The target was spermine synthase from Verrucomicrobiota: MIPFRNLAETRTPDGARFSLHEHDGEYFLKLNGRQLMGSNSTVSELLLADLACKFRCPVERPTVLIGGLGLGFSLRRVLEINGPHVLAQVSELLPEVVAWNREFLQNLNGKFLDDRRVEVLTRDVFDCIKNGAGQYDAILLDVDNGPTSFVQAKNSRIYSGKGLAMIRRALRPGGRVAFWSAEPEPLFLTSLSRAGFQAEEFEAKSHERAKRAAHRIYVGEVS

The starting design was a 90-residue minibinder: SEEIIRRLYELLDRLQEYIRAGNEKGIADVAVELFDALDDGPPSDEKIKFADEAIETAEELLKEYPELSEIIRSIIRILKEMRDEMEREM

Backbone model:
């Protein structure tokens, strides 16, 4: 039996324990002991990037905002599917998560933090959105405000018109926001539509071989 | 204000009508409008009282309409989150 090894941990601003673990060559992020991400289960992160960057018209120099670094799989995918002129902004509130990727995860995705196309922002993703009117072609977000987007606001922010209007203003025409959700959110398409998005829902598996799609990705597109 | 509170109770009545009719689109449309109205303006004791009553009403309807459980549970969860946020801000 190969034990889990605790490589590093920190406290979030609200006091939760956030930690990086290694087990049998795989890496895991845990919040208060519950696994949130694993390097062996990346299907959702890749799909999130694919859907966010699925522009109707080619975008020559896309600017992409990624809410949270995690283990870096969404970042890697954004770089893979967009050309040499993409600007990938990663908003990560916890500088420790950036440091962990550089220190422990170089052979995974940490090397991409030094890519010339990548800008790491140590701030709340919603501050980037608030201050970024008309700056983004794609925005990647977690509906449940996971540990890589430690915002005090709850899911209620994205169900009111104020939060979605702020996101809509941050997007360029034809821009897309994609939201990953751990569970179905039956009101979210209505919320997006009411805020003026063209809205679509996609199923997402927890891992490649899952028989059921437990997760959802919601996409809002600006005309 | 009294106008916002009156609007909230009107929306709750309409929500109940759509639930009883099994009209999922109507439920979603009214629920999201109710969330917007609840978030309009500052928190207040009247809004918290409304949220508590709306949660109780939705919990009763959840028992009566199990075929709508997914959307009703989502409404309850969101109302609880909004209620808790208002209480923290006061």
């Amino acid at each position: 039996m190969i034990p889990f090894r605790n490589l590093a941990e920190t406290r979030t601003p609200d006091g939760a324990r956030f930690s990086l673990h290694e087990h049998d060559g795989e890496y895991f992020l845990k919040l208060n002991g519950r696994q949130l991400m694993g390097s062996n289960s990346t299907v959702s992160e890749l799909l999130l990037a694919d859907l966010a960057c699925k522009f109707r018209c080619p975008v020559e120099r896309p600017t992409v905002l990624i809410g949270g670094l995690g283990l870096g799989f969404s970042l890697r995918r954004v770089l893979e599917i967009n050309g040499p002129h993409v600007l990938a902004q990663v908003s990560e509130l916890l500088p420790e998560v950036v440091a962990w990727n550089r220190e422990f995860l170089q052979n995974l995705n940490g090397k991409f933090l030094d890519d010339r196309r990548v800008e790491v922002l140590t701030r709340d993703v919603f501050d980037c959105i608030k201050n970024g009117a008309g700056q983004y072609d794609a925005i990647l977000l977690d509906v449940d405000n996971g540990p890589t987007s430690f915002v005090q606001a709850k899911n209620s922010r994205i169900y009111s018109g104020k939060g979605l209007a702020m996101i809509r203003r941050a997007l360029r025409p034809g821009g897309r926001v994609a939201f990953w959700s751990a569970e179905p959110e039956p009101l979210f398409l209505t919320s997006l539509s009411r805020a003026g998005f063209q809205a679509e829902e996609f199923e997402a598996k927890s891992h490649e071989r899952a028989k059921r799609a437990a997760h959802r990705i919601y996409v809002g597109e600006v005309s | 204000s009294e106008e916002i509170i009156r609007r909230l109770y009107e929306l709750l009545d309409r929500l109940q009508e759509y639930i009883r009719a099994g009209n999922e689109k109507g439920i979603a449309d009214v629920a999201v409008e109710l969330f917007d109205a609840l978030d309009d303006g500052p928190p207040s004791d009247e809004k918290i009282k409304f949220a508590d009553e709306a949660i109780e009403t939705a919990e009763e309807l959840l028992k009566e309409y199990p075929e709508l459980s997914e959307i009703i549970r989502s409404i309850i969860r969101i109302l609880k989150e909004m209620r808790d946020e208002m209480e923290r801000e006061m």

The site comprised the target's loop residues Y159, S160, E185 and P186, and its helical residues G161, L187, T190, S191 and R194. The binder met them with helix 2 (including V32, F35, D36 and D39) and helix 4 (including I71, R77 and I78). All structures and effects described here were computed, with the predicted interface as the basis for judgment, and none was measured.

Round 1 tested V32A+D39H in helix 2. V32 had rested against the target's T190, S191 and R194, while D39 had hydrogen-bonded to S160. Following these substitutions, the complex showed severely impaired predicted binding. No reliable pose emerged, so the damage could not be assigned to either a smaller side chain at 32 or the loss of the acid at 39.

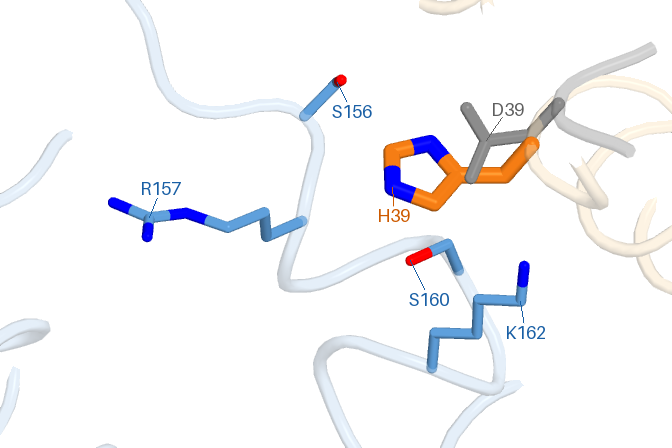
D39H beside the target's S156, R157, S160 and K162, with the old side chain in gray, the new in orange and target residues in blue. These views use one predicted model apiece and draw its polar contacts as dashes; some don't hold up in repeat predictions, and the text doesn't count them.

In round 2 came A31I, at a helix 2 alanine that only grazed the target's L187. Predicted binding got much worse. The isoleucine did pack against L187, so the contacts alone did not explain the result. A bulky, branched side chain may have crowded a space suited to alanine.

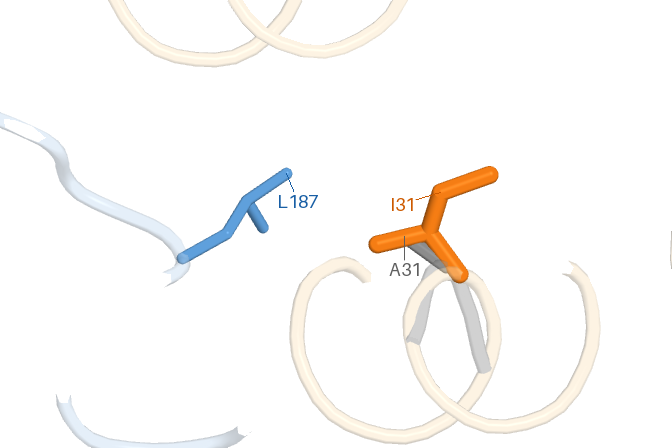
A31I with the target's L187.

Round 3 made I78F in helix 4, where isoleucine had leaned on the target's Y159. Compared with the baseline, it produced about equivalent predicted binding. The ring kept Y159 and reached E185 and L187, but the binder's D39 lost hold of S160. Gains and losses may have canceled, and the starting design remained the baseline.

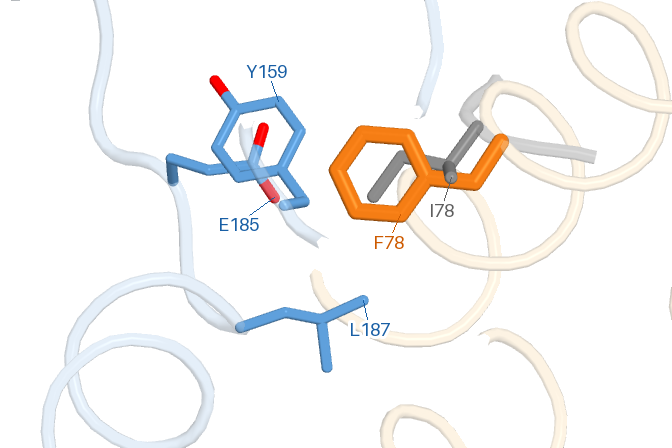
I78F with the target's Y159, E185 and L187.

Round 4 introduced E85D, at a helix 4 glutamate with no consistent target contact. The modelled complex showed improved binding. The aspartate hydrogen-bonded to the target's S156, perhaps because a shorter, less flexible side chain held its carboxylate nearer that loop. E85D joined the baseline.

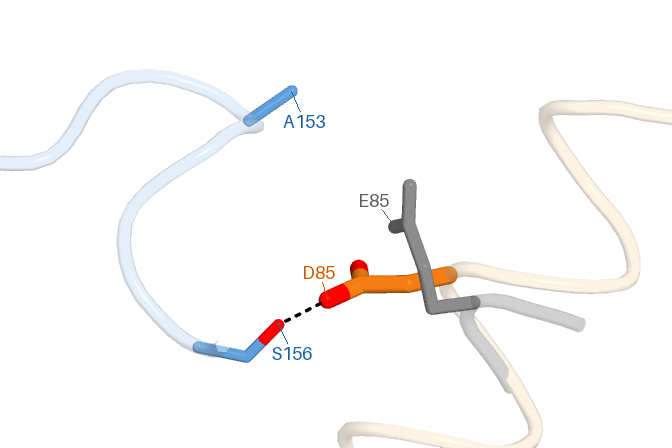
E85D near the target's A153 and S156.

Round 5 tried D39R. The aspartate had hydrogen-bonded to the target's S160 and, through its own backbone, to K162. Binding was predicted to get far worse. Arginine still lay against S160 but made neither bond. The binder's D40 gained a salt bridge to K162, while D36 lost one to R194. A long, positive side chain probably fitted poorly beside the target's lysine.

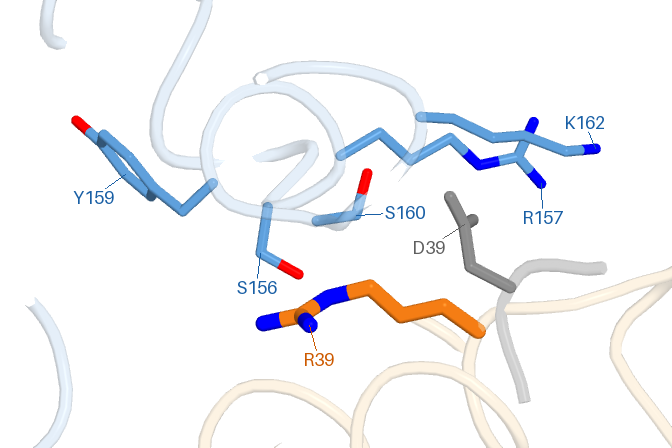
D39R among the target's S156, R157, Y159, S160 and K162.

Round 6 combined D29Y+E70N. D29 in helix 2 had brushed the target's T190, and E70 in helix 4 had brushed P184 and P186. The pair produced looser predicted binding than the baseline. Both replacements stayed marginal, Y29 near T190 and R194, and N70 near P186. Removing two acids may have weakened attraction to nearby positive residues, but the contacts offered no clear cause.

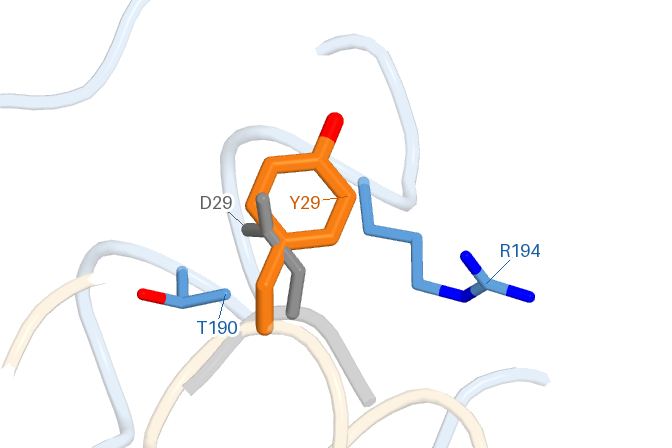
D29Y with the target's T190 and R194.

Round 7 made F35Q, replacing a helix 2 ring that sat against the target's L187. Computed binding was impaired. Glutamine left L187 and only skimmed R157, S160 and S191. A flexible amide was probably a poor replacement for a ring covering a hydrophobic leucine.

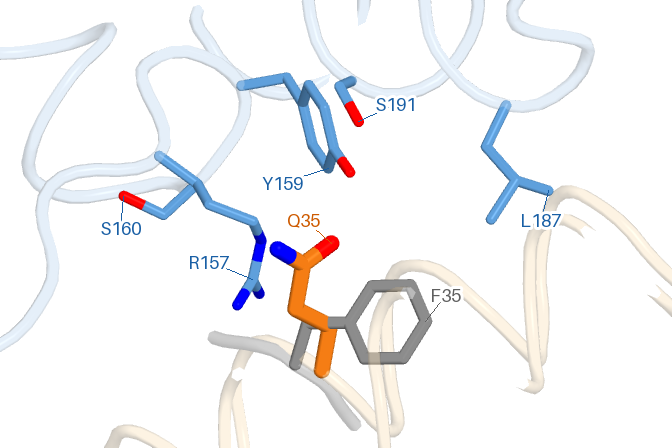
F35Q among the target's R157, Y159, S160, L187 and S191.

Round 8 paired D36W+M82F. D36 in helix 2 had formed a salt bridge with the target's R194 and a hydrogen bond to the G161 backbone, while M82 in helix 4 had no lasting contact. Predicted binding got better. W36 packed against S160, G161, R194 and A195, and F82 against S156, Y159 and S160. The binder's F35 and E81 also engaged Y159 and N155, respectively. Burying more surface apparently outweighed the lost polar bonds, though neither substitution could be credited alone. Both were carried forward.

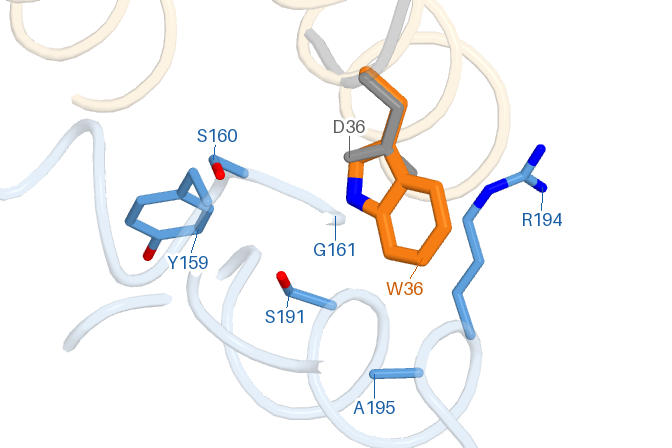
D36W among the target's Y159, S160, G161, S191, R194 and A195.

Round 9 tested W36F, at the tryptophan lying across the target's S160, G161, R194 and A195. It produced tighter predicted binding than the baseline. Phenylalanine kept those partners and added Y159. The binder's D39 also gained a hydrogen bond to the K162 backbone, and D85 to the backbone of N155 and S156. The smaller ring probably let the surfaces settle closer together, and F36 entered the baseline.

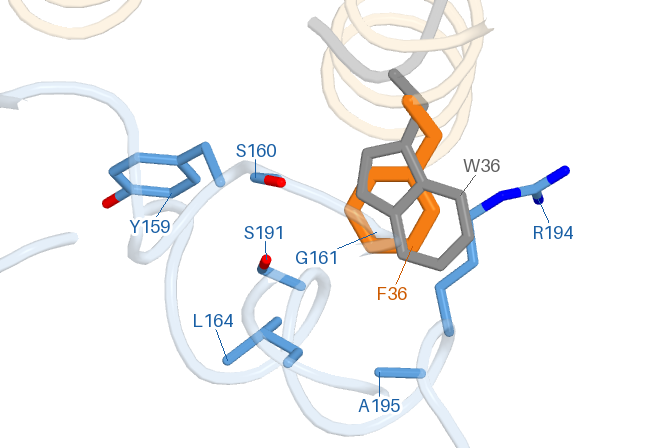
W36F among the target's Y159, S160, G161, L164, S191, R194 and A195.

Round 10 applied E33D+F35K in helix 2. E33 had rested on the target's R194, and F35 on Y159 and L187. The complex showed greatly impaired binding in the prediction. D33 formed a salt bridge with R194, and K35 hydrogen-bonded to S191 and the Y159 backbone, but the pose shifted and the binder's F36 and I78 both left Y159. The new polar bonds seemingly could not replace hydrophobic packing. That agreed with F35Q, although E33D may have contributed.

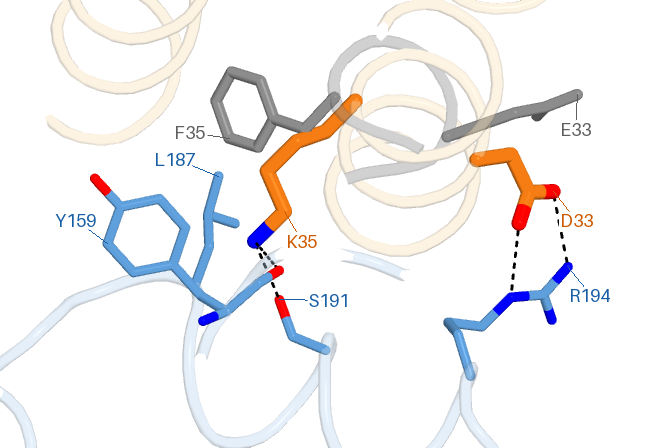
E33D+F35K with the target's Y159, L187, S191 and R194.

Round 11 made E70Q, at a glutamate just within reach of the target's P186. Predicted binding stayed about where it was. Glutamine touched P186 just as lightly, suggesting that the charge mattered little here. The binder's D85 lost its bonds to the target's backbone without evident cost, and the baseline stood.

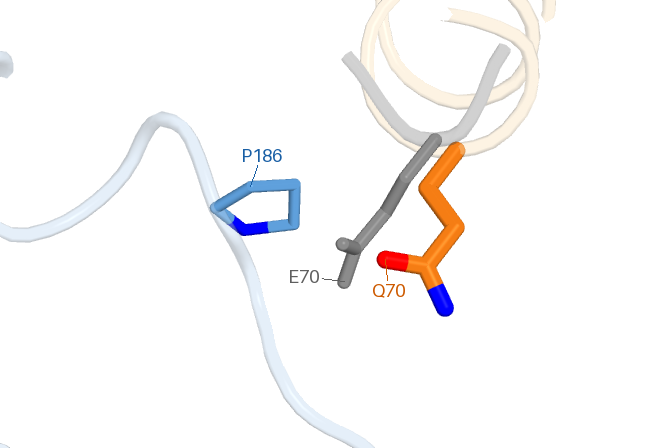
E70Q with the target's P186.

Round 12 tried I78D, at the isoleucine packed against the target's Y159. It produced much looser predicted binding than the baseline. Aspartate merely grazed L187, and the binder's F35 and F36 lost Y159 as well. Since phenylalanine had been tolerated here, the position probably needed hydrophobic bulk to support the cluster around that tyrosine.

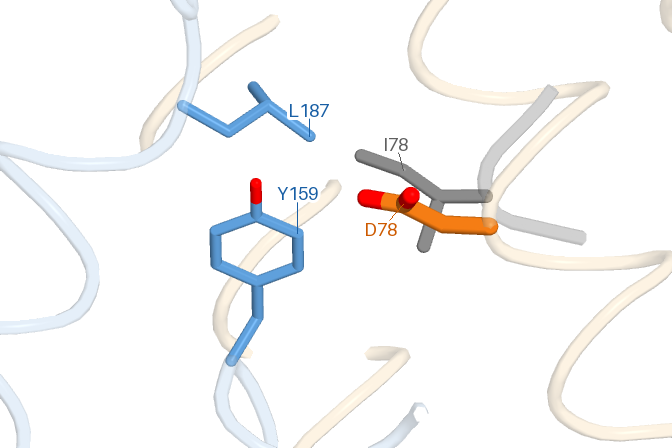
I78D with the target's Y159 and L187.

Round 13 combined A31L+F82D. A31 had sat against the target's L187, and F82 against S156 and Y159. Modelled binding was severely impaired, and no trustworthy pose was found. Crowding at 31, as suspected for A31I, or a charge in place of the ring at 82 could each have been responsible.

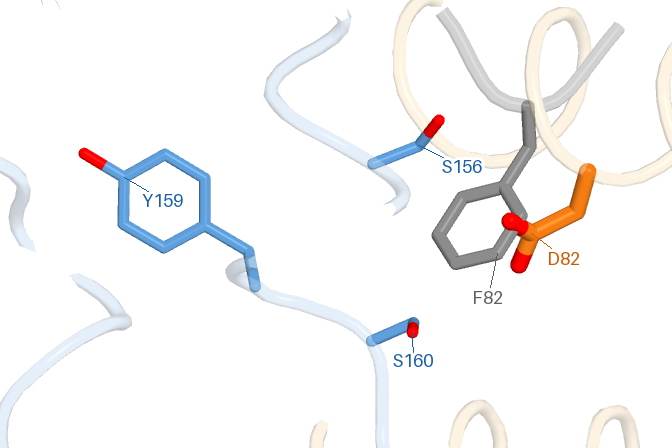
F82D with the target's S156, Y159 and S160.

Round 14 made E89N near the end of helix 4, where glutamate formed a salt bridge with the target's K154. Expected binding stayed roughly the same. Asparagine found no regular partner, and the binder's D85 lost its hydrogen bonds to N155 and S156. These edge interactions may have been worth little when exposed to water, which also left the explanation for E85D's benefit uncertain. The baseline kept E89.

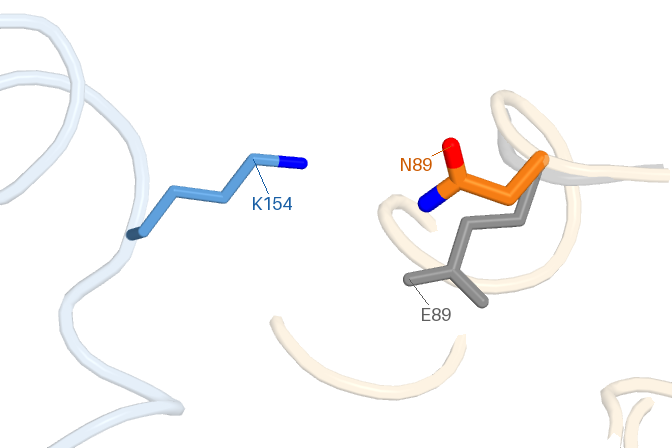
E89N with the target's K154.

Round 15 tested E33Q, at the glutamate resting on the target's R194. Predicted binding was about equivalent to the baseline's. Glutamine packed there likewise, and the binder's D29 picked up a salt bridge to R194. Position 33 therefore seemed not to need its charge, but the substitution was not kept.

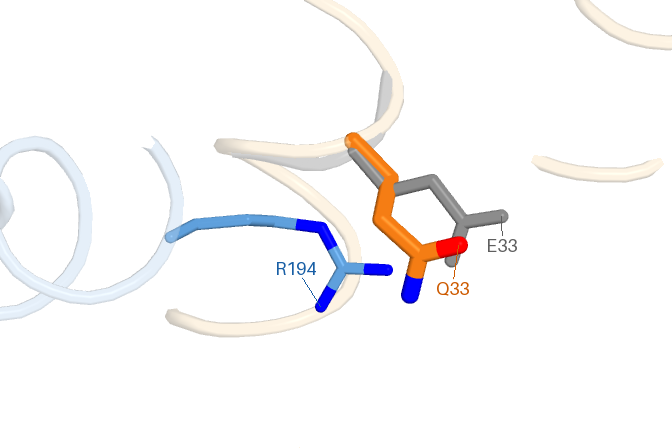
E33Q with the target's R194.

Round 16 paired F36Y+E70M. F36 had packed on the target's Y159, S160, G161, R194 and A195, while E70 had only skimmed P186. The predicted complex showed impaired binding. M70 settled against P184 and P186, but Y36 lost Y159 and A195, and the binder's D39 lost its hydrogen bond to S160. The added hydroxyl may have been awkward in a snug space, though its effect was not separated from that of E70M.

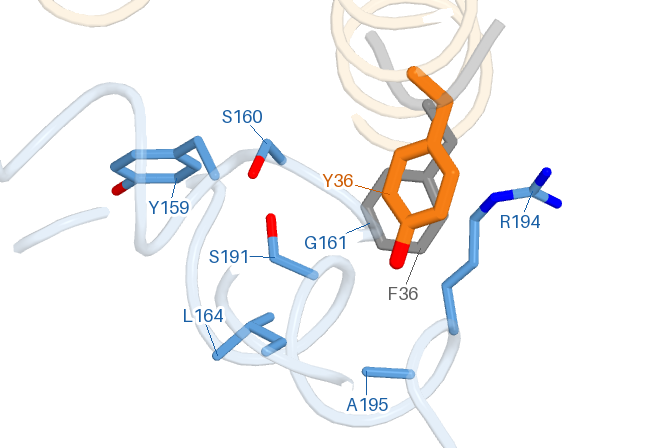
F36Y among the target's Y159, S160, G161, L164, S191, R194 and A195.

Round 17 made V32T, at the valine set against the target's T190, S191 and R194. Computed binding stayed essentially where it was. Threonine, similar in shape, kept the packing on T190 and S191 and hydrogen-bonded to R194, while the binder's D39 lost its bond to S160. Shape seemed to matter more than polarity here, and the baseline retained valine.

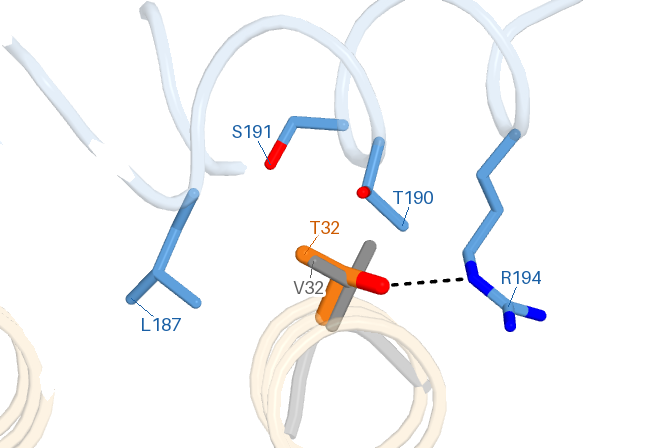
V32T with the target's L187, T190, S191 and R194.

The best design overall was the baseline from round 9, carrying D36F+M82F+E85D relative to the start. It had a confidently modelled interface and far better predicted binding than the starting design: SEEIIRRLYELLDRLQEYIRAGNEKGIADVAVELFFALDDGPPSDEKIKFADEAIETAEELLKEYPELSEIIRSIIRILKEFRDDMEREM

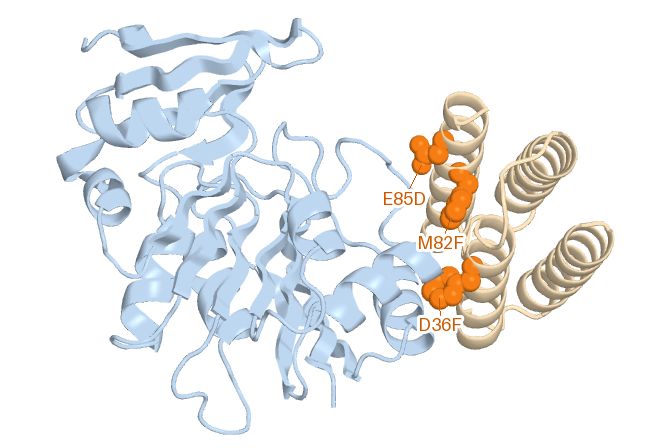
The whole final complex, with the target in pale blue, the binder in pale orange and side chains that differ from the start as orange spheres.

Taken together, the predictions favored a hydrophobic cluster around the target's Y159 and L187. In the binder, that meant phenylalanine at 35 and 36 and isoleucine or phenylalanine at 78, with F82 alongside, although its contribution was never isolated. Around this core they favored a small alanine at 31, valine or threonine at 32, aspartate at 39 facing S160 and K162, and aspartate at 85 facing S156. The acids at 33, 70 and 89 could each give way to an amide with little predicted effect.

The changes to avoid were polar or charged side chains at 35 and 78, extra bulk at 31 and a positive charge at 39. Throughout, an added contact did not guarantee better predicted binding, and preserving the packing around Y159 and L187 appeared to count for more than gaining a hydrogen bond or salt bridge.